User: A tryptophan, the last of three in a row, marks this site on a VapC family toxin from Verrucomicrobiales. The binder is a nanobody, and both chains are numbered sequentially rather than by an antibody scheme.

Target: MKLLLDTCAALWWWDGSSRLSAAAEAALEEQSNEVALHQVTFLEIAIKHSRGKLGIPKAPQALVAEALEEYELAYHRLGDRDIVRLATLPLHHRDPFDRLLIAHALEHSLTVVTSDSKFAEYGVSVLW

Starting nanobody: EVQLVESGGGLVQAGGSLRLSCVASGISSRLYYAAWYRQPPGNERDWVATIWLGSTEYADSVKGRFTVSRDNAKNTLYLQMNSLEPEDTATYYCWDKRRDIWGQGTLVTVSS

Predicted structure:
Amino acid sequence: MKLLLDTCAALWWWDGSSRLSAAAEAALEEQSNEVALHQVTFLEIAIKHSRGKLGIPKAPQALVAEALEEYELAYHRLGDRDIVRLATLPLHHRDPFDRLLIAHALEHSLTVVTSDSKFAEYGVSVLW
Amino acid sequence: EVQLVESGGGLVQAGGSLRLSCVASGISSRLYYAAWYRQPPGNERDWVATIWLGSTEYADSVKGRFTVSRDNAKNTLYLQMNSLEPEDTATYYCWDKRRDIWGQGTLVTVSS
Repeated sequence: MKLLLDTCAALWWWDGSSRLSAAAEAALEEQSNEVALHQVTFLEIAIKHSRGKLGIPKAPQALVAEALEEYELAYHRLGDRDIVRLATLPLHHRDPFDRLLIAHALEHSLTVVTSDSKFAEYGVSVLW
Repeated sequence: EVQLVESGGGLVQAGGSLRLSCVASGISSRLYYAAWYRQPPGNERDWVATIWLGSTEYADSVKGRFTVSRDNAKNTLYLQMNSLEPEDTATYYCWDKRRDIWGQGTLVTVSS
């Protein structure tokens, strides 16, 4: 399976939080699964940090670089195709970060690891 | 099933050094968020050190003497213990925070 982390799922996984569901944890730790982190999540972490709202005592660059290496994550960058796909999405969310993740997941046939049930309303595969 | 096995304990004279190992095994065996605890004879388990994403923290009683580290290629957590004192005598346990699992422990005895 090809999995894409949302920001909350990533942070809960890295922090060892019980907020991460058992099904999500099992899927993320399955060796045959490829787990991706999107550049939009790095952006969101940077914004949360700049506002004093990141609850993790690491600079965003260090956090993301260490997580990519330690968890052996694929790193996906925002591409023009994602942006084009975004324009066709229904308006169920106002959050541009979530909309970009959804667009990317649809464009690349990824399953999103998220606790947010609204992701499924876009027809993207969701795991939680 | 993920299992943790500690080793490297033994008898050592005060001022000596020991290196403890905690090997994780199972389908997903990485120790992303891990810690060492110790239980002195007749006492409760006390926190010793934590490692998470390259960050380390230490109890005041061991700071400067103990070093926690990890070898990802071997799925092994280490505790380097230097300048050992008789008060360091305890059973040492490895803990995986994410899975909330413990090893069986390894005994360290420091003689004066």

How do they meet?

Reply: The structures and binding outcomes here are all computer predictions, not measurements. The nanobody's CDR2 loop lies against that tryptophan, target Trp14, and against Lys58. CDR1 reaches target Glu29, Glu70 and Tyr71, and CDR3 meets target Asp15 and Glu25.

User: Does binding get better or worse with I27L/S28T/R30L/W52E in the nanobody?

Reply: Worse, the model predicts. The mutant has no reliable placement. In CDR1, Ile27 has no steady contact, Ser28 touches target Glu29 and Arg30 pairs with target Glu72. CDR2's Trp52 rests against target Trp14, Asp15, Ile56 and Lys58. Losing that ring may hurt, but four substitutions share the blame.

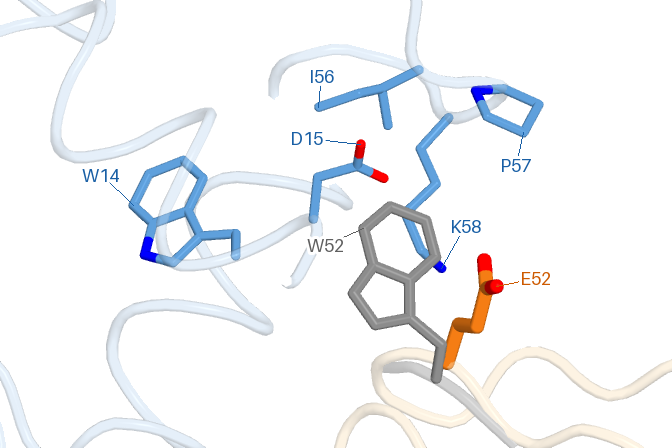
W52E overlaid on the earlier pose near Trp14, Asp15 and Lys58, with the old side chain gray, the new one orange and target residues blue. Only one of the repeated predictions is pictured each time, with dashes for its possible hydrogen bonds; the text counts only contacts that most of the models share.

User: Would L53Y/S55T/K97Y/R98S beat the current lead?

Reply: Probably not; it is predicted to fall short, with no convincing pose. In CDR2, Leu53 touches target Lys58, Ala67 and Tyr71, and Ser55 hydrogen-bonds to that lysine. CDR3 loses two positive charges: Lys97, bonded to target Asp15's backbone, and Arg98, paired with target Glu25.

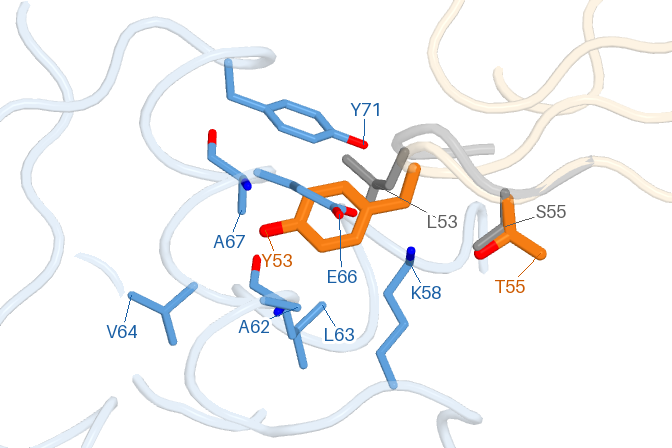
L53Y/S55T overlaid on the earlier pose near target Lys58, Ala67 and Tyr71.

User: Assess whether Y33F/L53W damages binding.

Reply: It does; predicted binding suffers and the pose is uncertain. CDR1's Tyr33, against target Asp15, loses its hydroxyl while position 53 grows much bulkier. Either could be responsible.

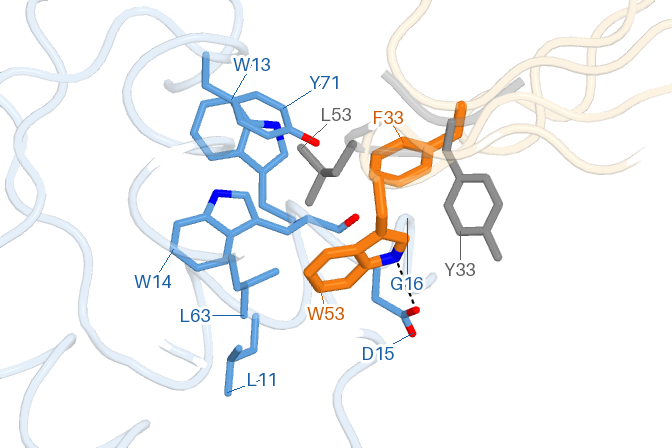
Y33F/L53W near target Trp14, Asp15 and Tyr71.

User: Is S28N/Y32R/L53K/R98H better or worse?

Reply: Worse, by prediction, with no dependable pose. Charges replace the nanobody's Tyr32 and Leu53, both against target Tyr71, and histidine is probably a poor substitute in Arg98's salt bridge. Ser28's contact may also change.

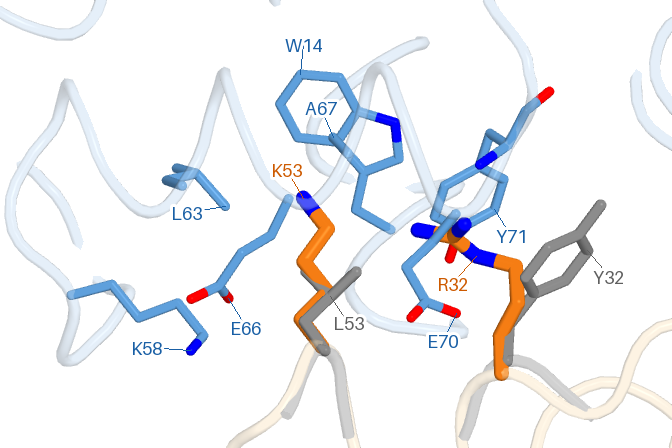
Y32R/L53K overlaid on the earlier pose near target Glu70 and Tyr71.

User: If built, would S55A outdo the current lead?

Reply: Probably not; computed binding falls and the placement is unsure. Alanine lacks the hydroxyl that bonds to target Lys58, and presumably offers too little surface to compensate.

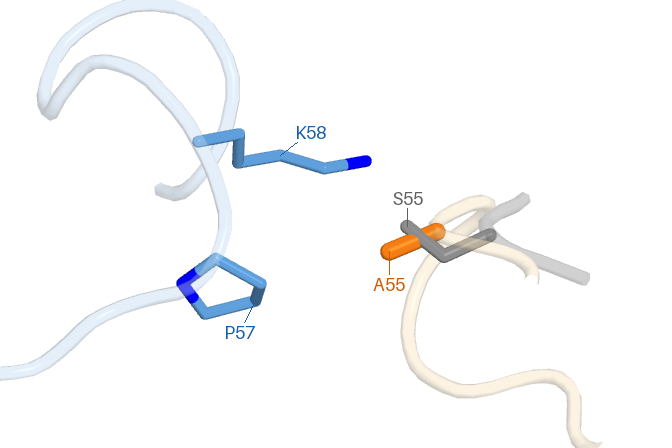
S55A near target Pro57 and Lys58.

User: Does L53D damage binding?

Reply: It does in the model, which cannot settle on a pose. A carboxylate replaces leucine beside target Ala67 and Tyr71, where nearby target Glu66 and Glu70 may repel it.

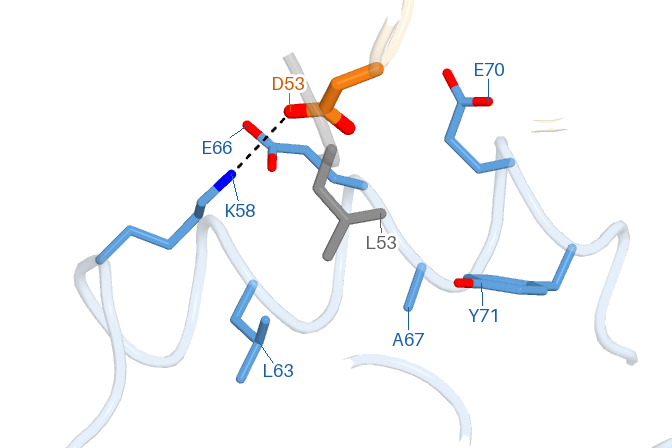
L53D near target Glu66, Ala67, Glu70 and Tyr71.

User: Which way does L53N move binding?

Reply: Downward, the model predicts, again without a trustworthy pose. Asparagine is neutral, so repulsion cannot be the whole story. This patch of the target probably prefers a hydrophobic partner.

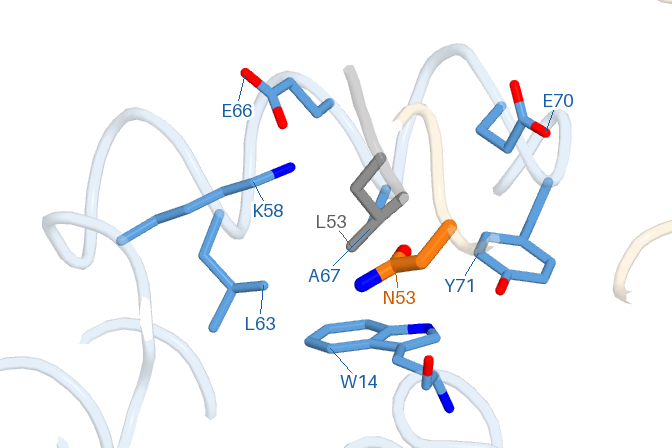
L53N near target Trp14, Ala67 and Tyr71.

User: Would S28I/S55F beat the current lead?

Reply: Most likely, yes; it is predicted to bind better and becomes the current lead. Phe55 trades serine's hydrogen bond for contact with target Lys58, Ala62 and Glu66, plausibly covering their nonpolar carbons. Ile28 gives up the contact with target Glu29. Elsewhere, the nanobody's Arg30 switches from target Glu72 to Glu29, which Arg99 releases, and Lys97 gains a salt bridge to target Asp15. The ring looks helpful, but is not isolated here.

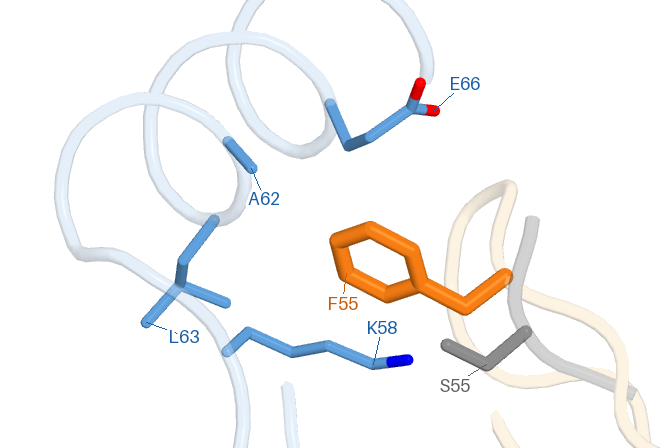
S55F near target Lys58, Ala62 and Glu66.

User: Assess whether Y33H/L53F/G54T/F55Q harms binding.

Reply: It does; predicted binding drops sharply, leaving no credible pose. Glutamine removes the new ring, and threonine may strain the turn where Gly54's backbone bonds to target Glu66. The contacts of the nanobody's Tyr33 and Leu53 are also at stake.

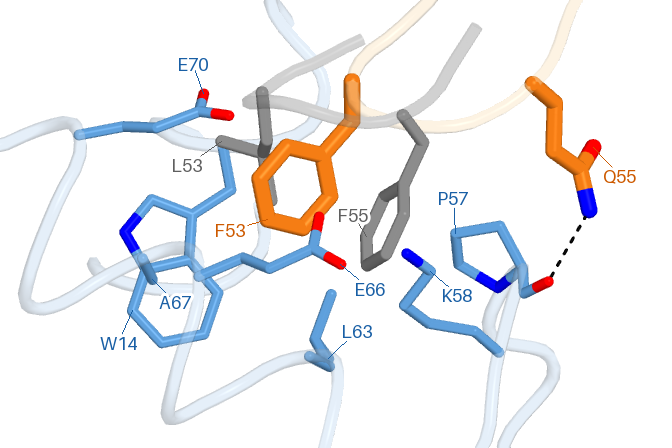
L53F/F55Q near target Trp14, Lys58 and Glu66.

User: Can you tell me whether binding strengthens or weakens with Y32R/R98D?

Reply: It weakens greatly, the model says, and the pose is unresolved. The nanobody's Arg98 pairs with target Glu25 and bonds to the backbone at target Gly16 and Leu20. Aspartate probably repels that glutamate, though replacing Tyr32 beside target Tyr71 may contribute.

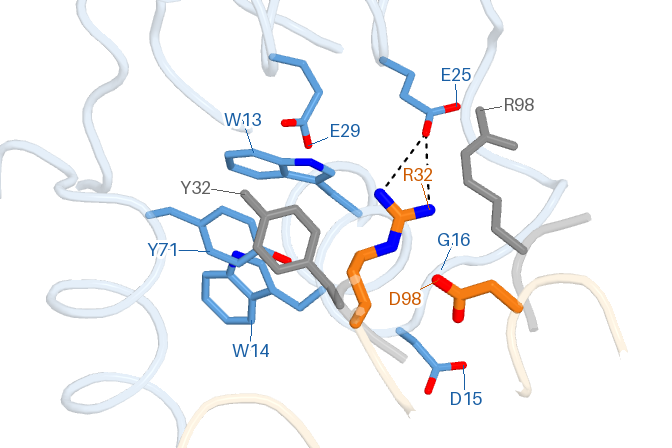
Y32R/R98D near target Gly16, Glu25 and Tyr71.

User: Would R30S/Y32F/L53F/R98T overtake the current lead?

Reply: Probably not; it is expected to fall far short, with no firm placement. It removes the arginines paired with target Glu29 and Glu25, a plausible cause, but also alters both side chains touching target Tyr71.

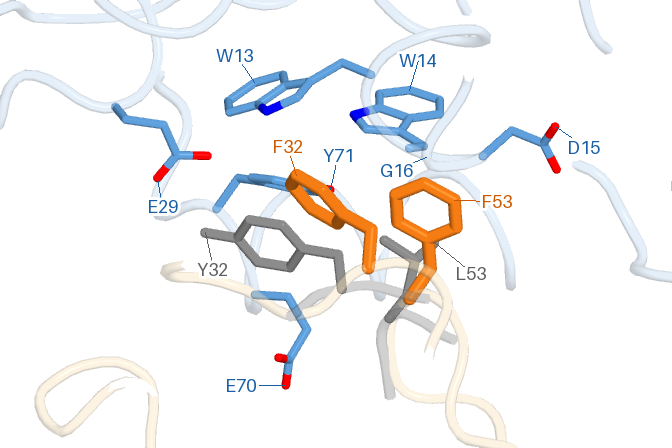
Y32F/L53F overlaid on the earlier pose near target Trp14, Glu70 and Tyr71.

User: Does L53F alone damage binding?

Reply: It does; computed binding suffers. Phenylalanine keeps leucine's contacts with target Trp14 and Tyr71 and adds Leu63, Glu66, Ala67 and Glu70. The contacts do not explain the loss; touching more need not mean fitting better.

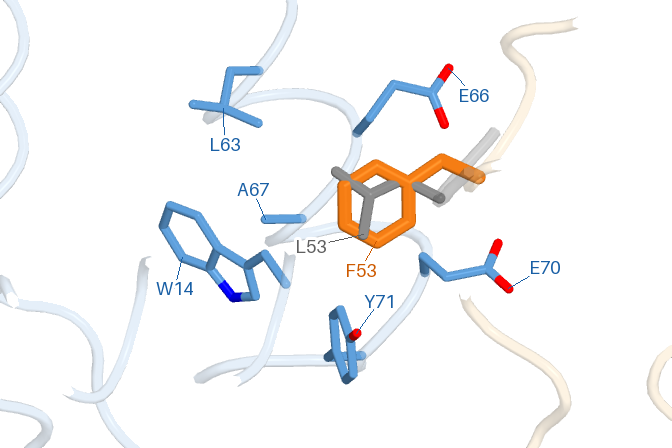
L53F near target Trp14, Ala67 and Tyr71.

User: Is F55W better or worse?

Reply: Most likely neither; predicted binding is about even, so Phe55 stays. Tryptophan covers the same target Lys58, Ala62 and Glu66 and adds Leu63, which the nanobody's Trp52 relinquishes. Either ring seems to suit.

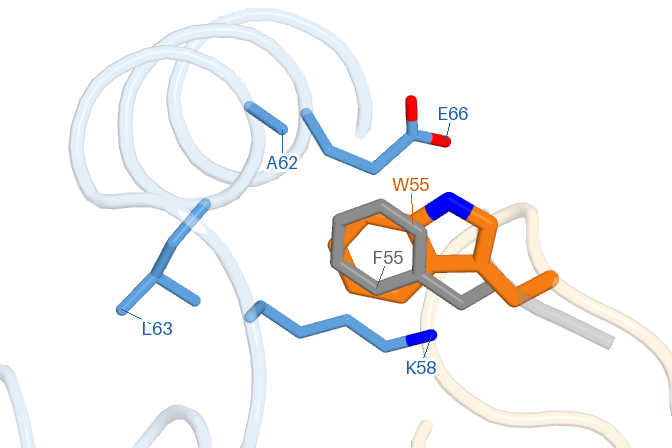
F55W near target Lys58, Ala62, Leu63 and Glu66.

User: Could S29A/Y32F/F55P/R98I beat the current lead?

Reply: Probably not; it is modelled as far weaker, without a reliable pose. The nanobody's Ser29 and Arg98 both lose the groups that bond to target Glu25, proline replaces the ring at 55, and Tyr32 loses its hydroxyl. No single cause can be separated.

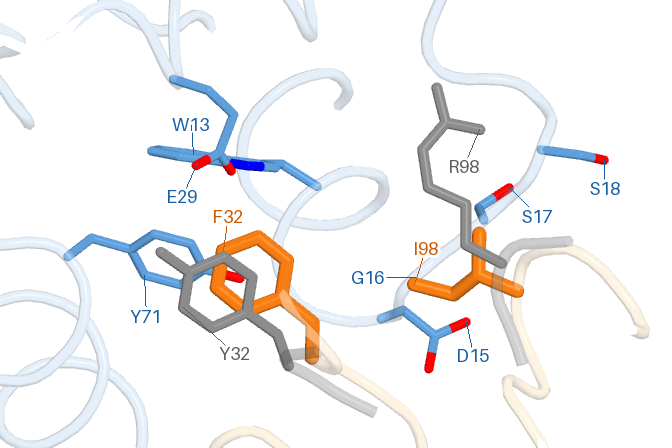
Y32F/R98I overlaid on the earlier pose near target Gly16, Glu29 and Tyr71.

User: Assess whether Y32I hurts binding.

Reply: It doesn't; predicted binding improves greatly, making this the current lead. Isoleucine keeps tyrosine's contact with target Tyr71 and adds Glu70. The nanobody's Arg30 gains a salt bridge and a backbone hydrogen bond to that glutamate, although Leu53 leaves target Tyr71. The compact, branched side chain may let CDR1 settle closer to the helix.

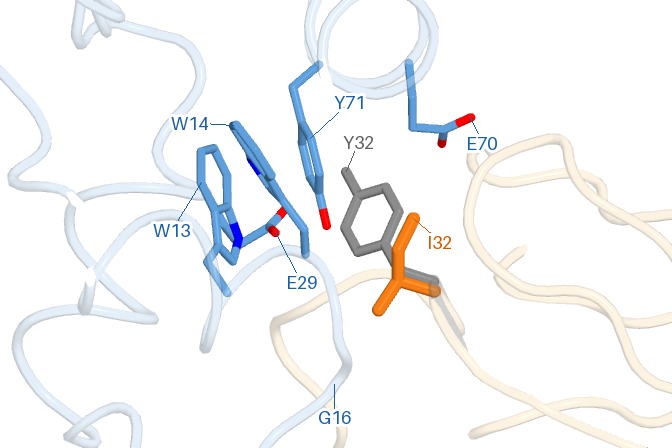
Y32I near target Trp14, Glu70 and Tyr71.

User: Does binding rise or fall with R30N/I32M/L53Y/R98N?

Reply: It falls steeply in the prediction, and the placement is uncertain. The asparagines cannot keep the arginines' salt bridges to target Glu25, Glu29 and Glu70. Methionine and tyrosine also reshape the hydrophobic pair beside target Glu70, so the blame is shared.

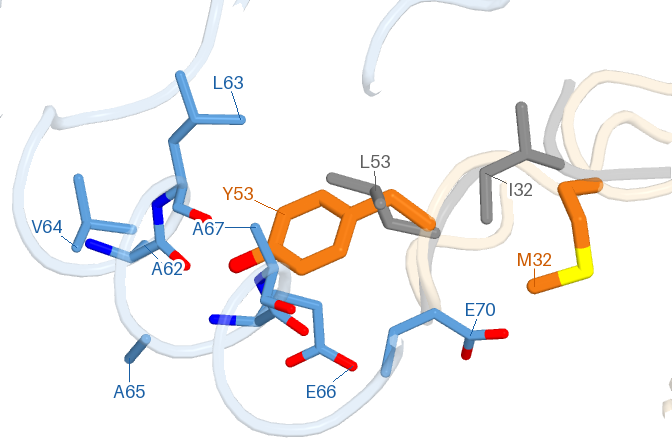
I32M/L53Y overlaid on the earlier pose near target Glu66, Ala67 and Glu70.

User: Would I28N surpass the current lead?

Reply: Probably not; it is predicted to fall far short. In the current lead, Ile28 touches target Glu25 and Ala26, whereas asparagine touches Glu29. The nanobody's Ser29 loses its hydrogen bond to target Glu25 and its contact with Glu29, so the damage may come through this neighbor.

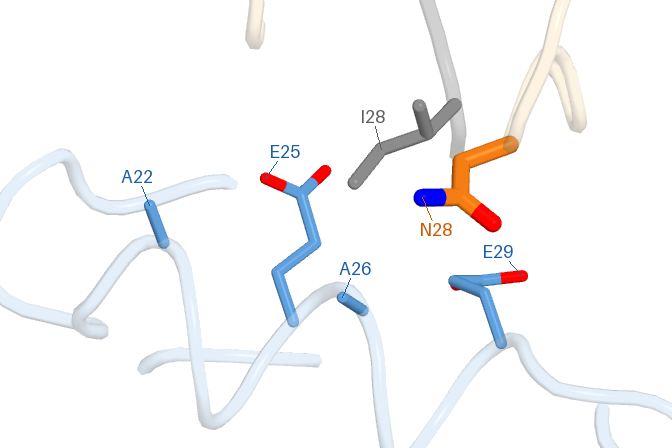
I28N near target Glu25, Ala26 and Glu29.

User: Does I28S/L53F/G54K/F55W damage binding?

Reply: It doesn't; computed binding improves, and this becomes the current lead. Ser28 gives up isoleucine's contacts. Phe53 adds target Ala67 and Tyr71 to leucine's Trp14, Glu66 and Glu70. Lys54 lies against target Glu66, where glycine made a backbone bond, and Trp55 keeps phenylalanine's partners. On the earlier lead, L53F alone is unfavorable and F55W neutral, so context probably matters and no one substitution earns the credit.

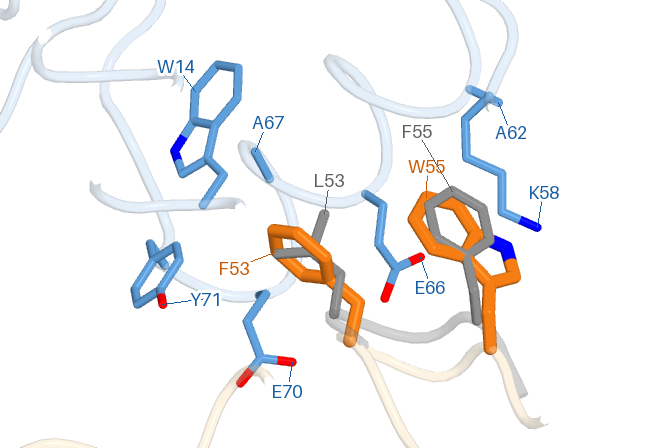
L53F/F55W near target Trp14, Lys58, Glu66 and Tyr71.

User: Is R98Y/R99F better or worse?

Reply: Far worse, by prediction, with no convincing pose. Both CDR3 arginines pair with target Glu25, and Arg98 also bonds to the backbone of target Trp12, Trp13, Gly16 and Ser17. Aromatic rings probably cannot replace that charged network.

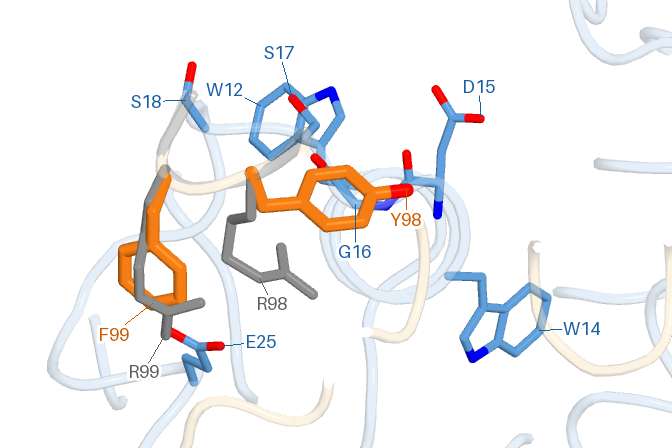
R98Y/R99F overlaid on the earlier pose near target Trp12, Gly16, Ser17 and Glu25.

User: Which design is best overall?

Reply: The one carrying Y32I/L53F/G54K/S55W relative to the start, with position 28 back to serine. It has a confidently modelled interface and is predicted to bind far better than the starting nanobody.

Final sequence: EVQLVESGGGLVQAGGSLRLSCVASGISSRLIYAAWYRQPPGNERDWVATIWFKWTEYADSVKGRFTVSRDNAKNTLYLQMNSLEPEDTATYYCWDKRRDIWGQGTLVTVSS

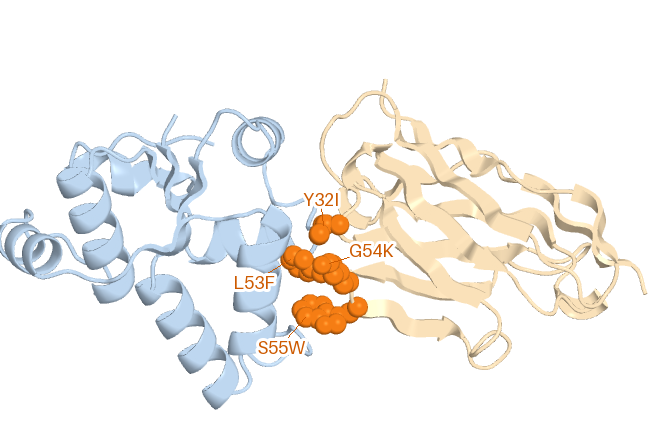
The final complex, with the target pale blue, the nanobody pale orange and side chains that differ from the start as orange spheres.

User: What does this target want from a binder?

Reply: The predictions favor hydrophobic contacts flanked by positive charges. Isoleucine at nanobody position 32, against target Glu70 and Tyr71, is the clearest single gain. In CDR2, they favor Trp52 by target Trp14 and Ile56, and phenylalanine or tryptophan at 55 over target Lys58, Ala62 and Glu66. Position 53 suits leucine, or phenylalanine in the final combination with Lys54.

The target's acids are met by the nanobody's Arg30 (Glu29 and Glu70), framework Arg70 (Glu70), Lys97 (Asp15), and Arg98, Arg99 and Ser29 (Glu25). Every mutant replacing Arg30 or Arg98 fares worse in the model, though always alongside other substitutions.

The predictions argue against stripping those charges, and against aspartate or asparagine at 53, alanine at 55 and asparagine at 28.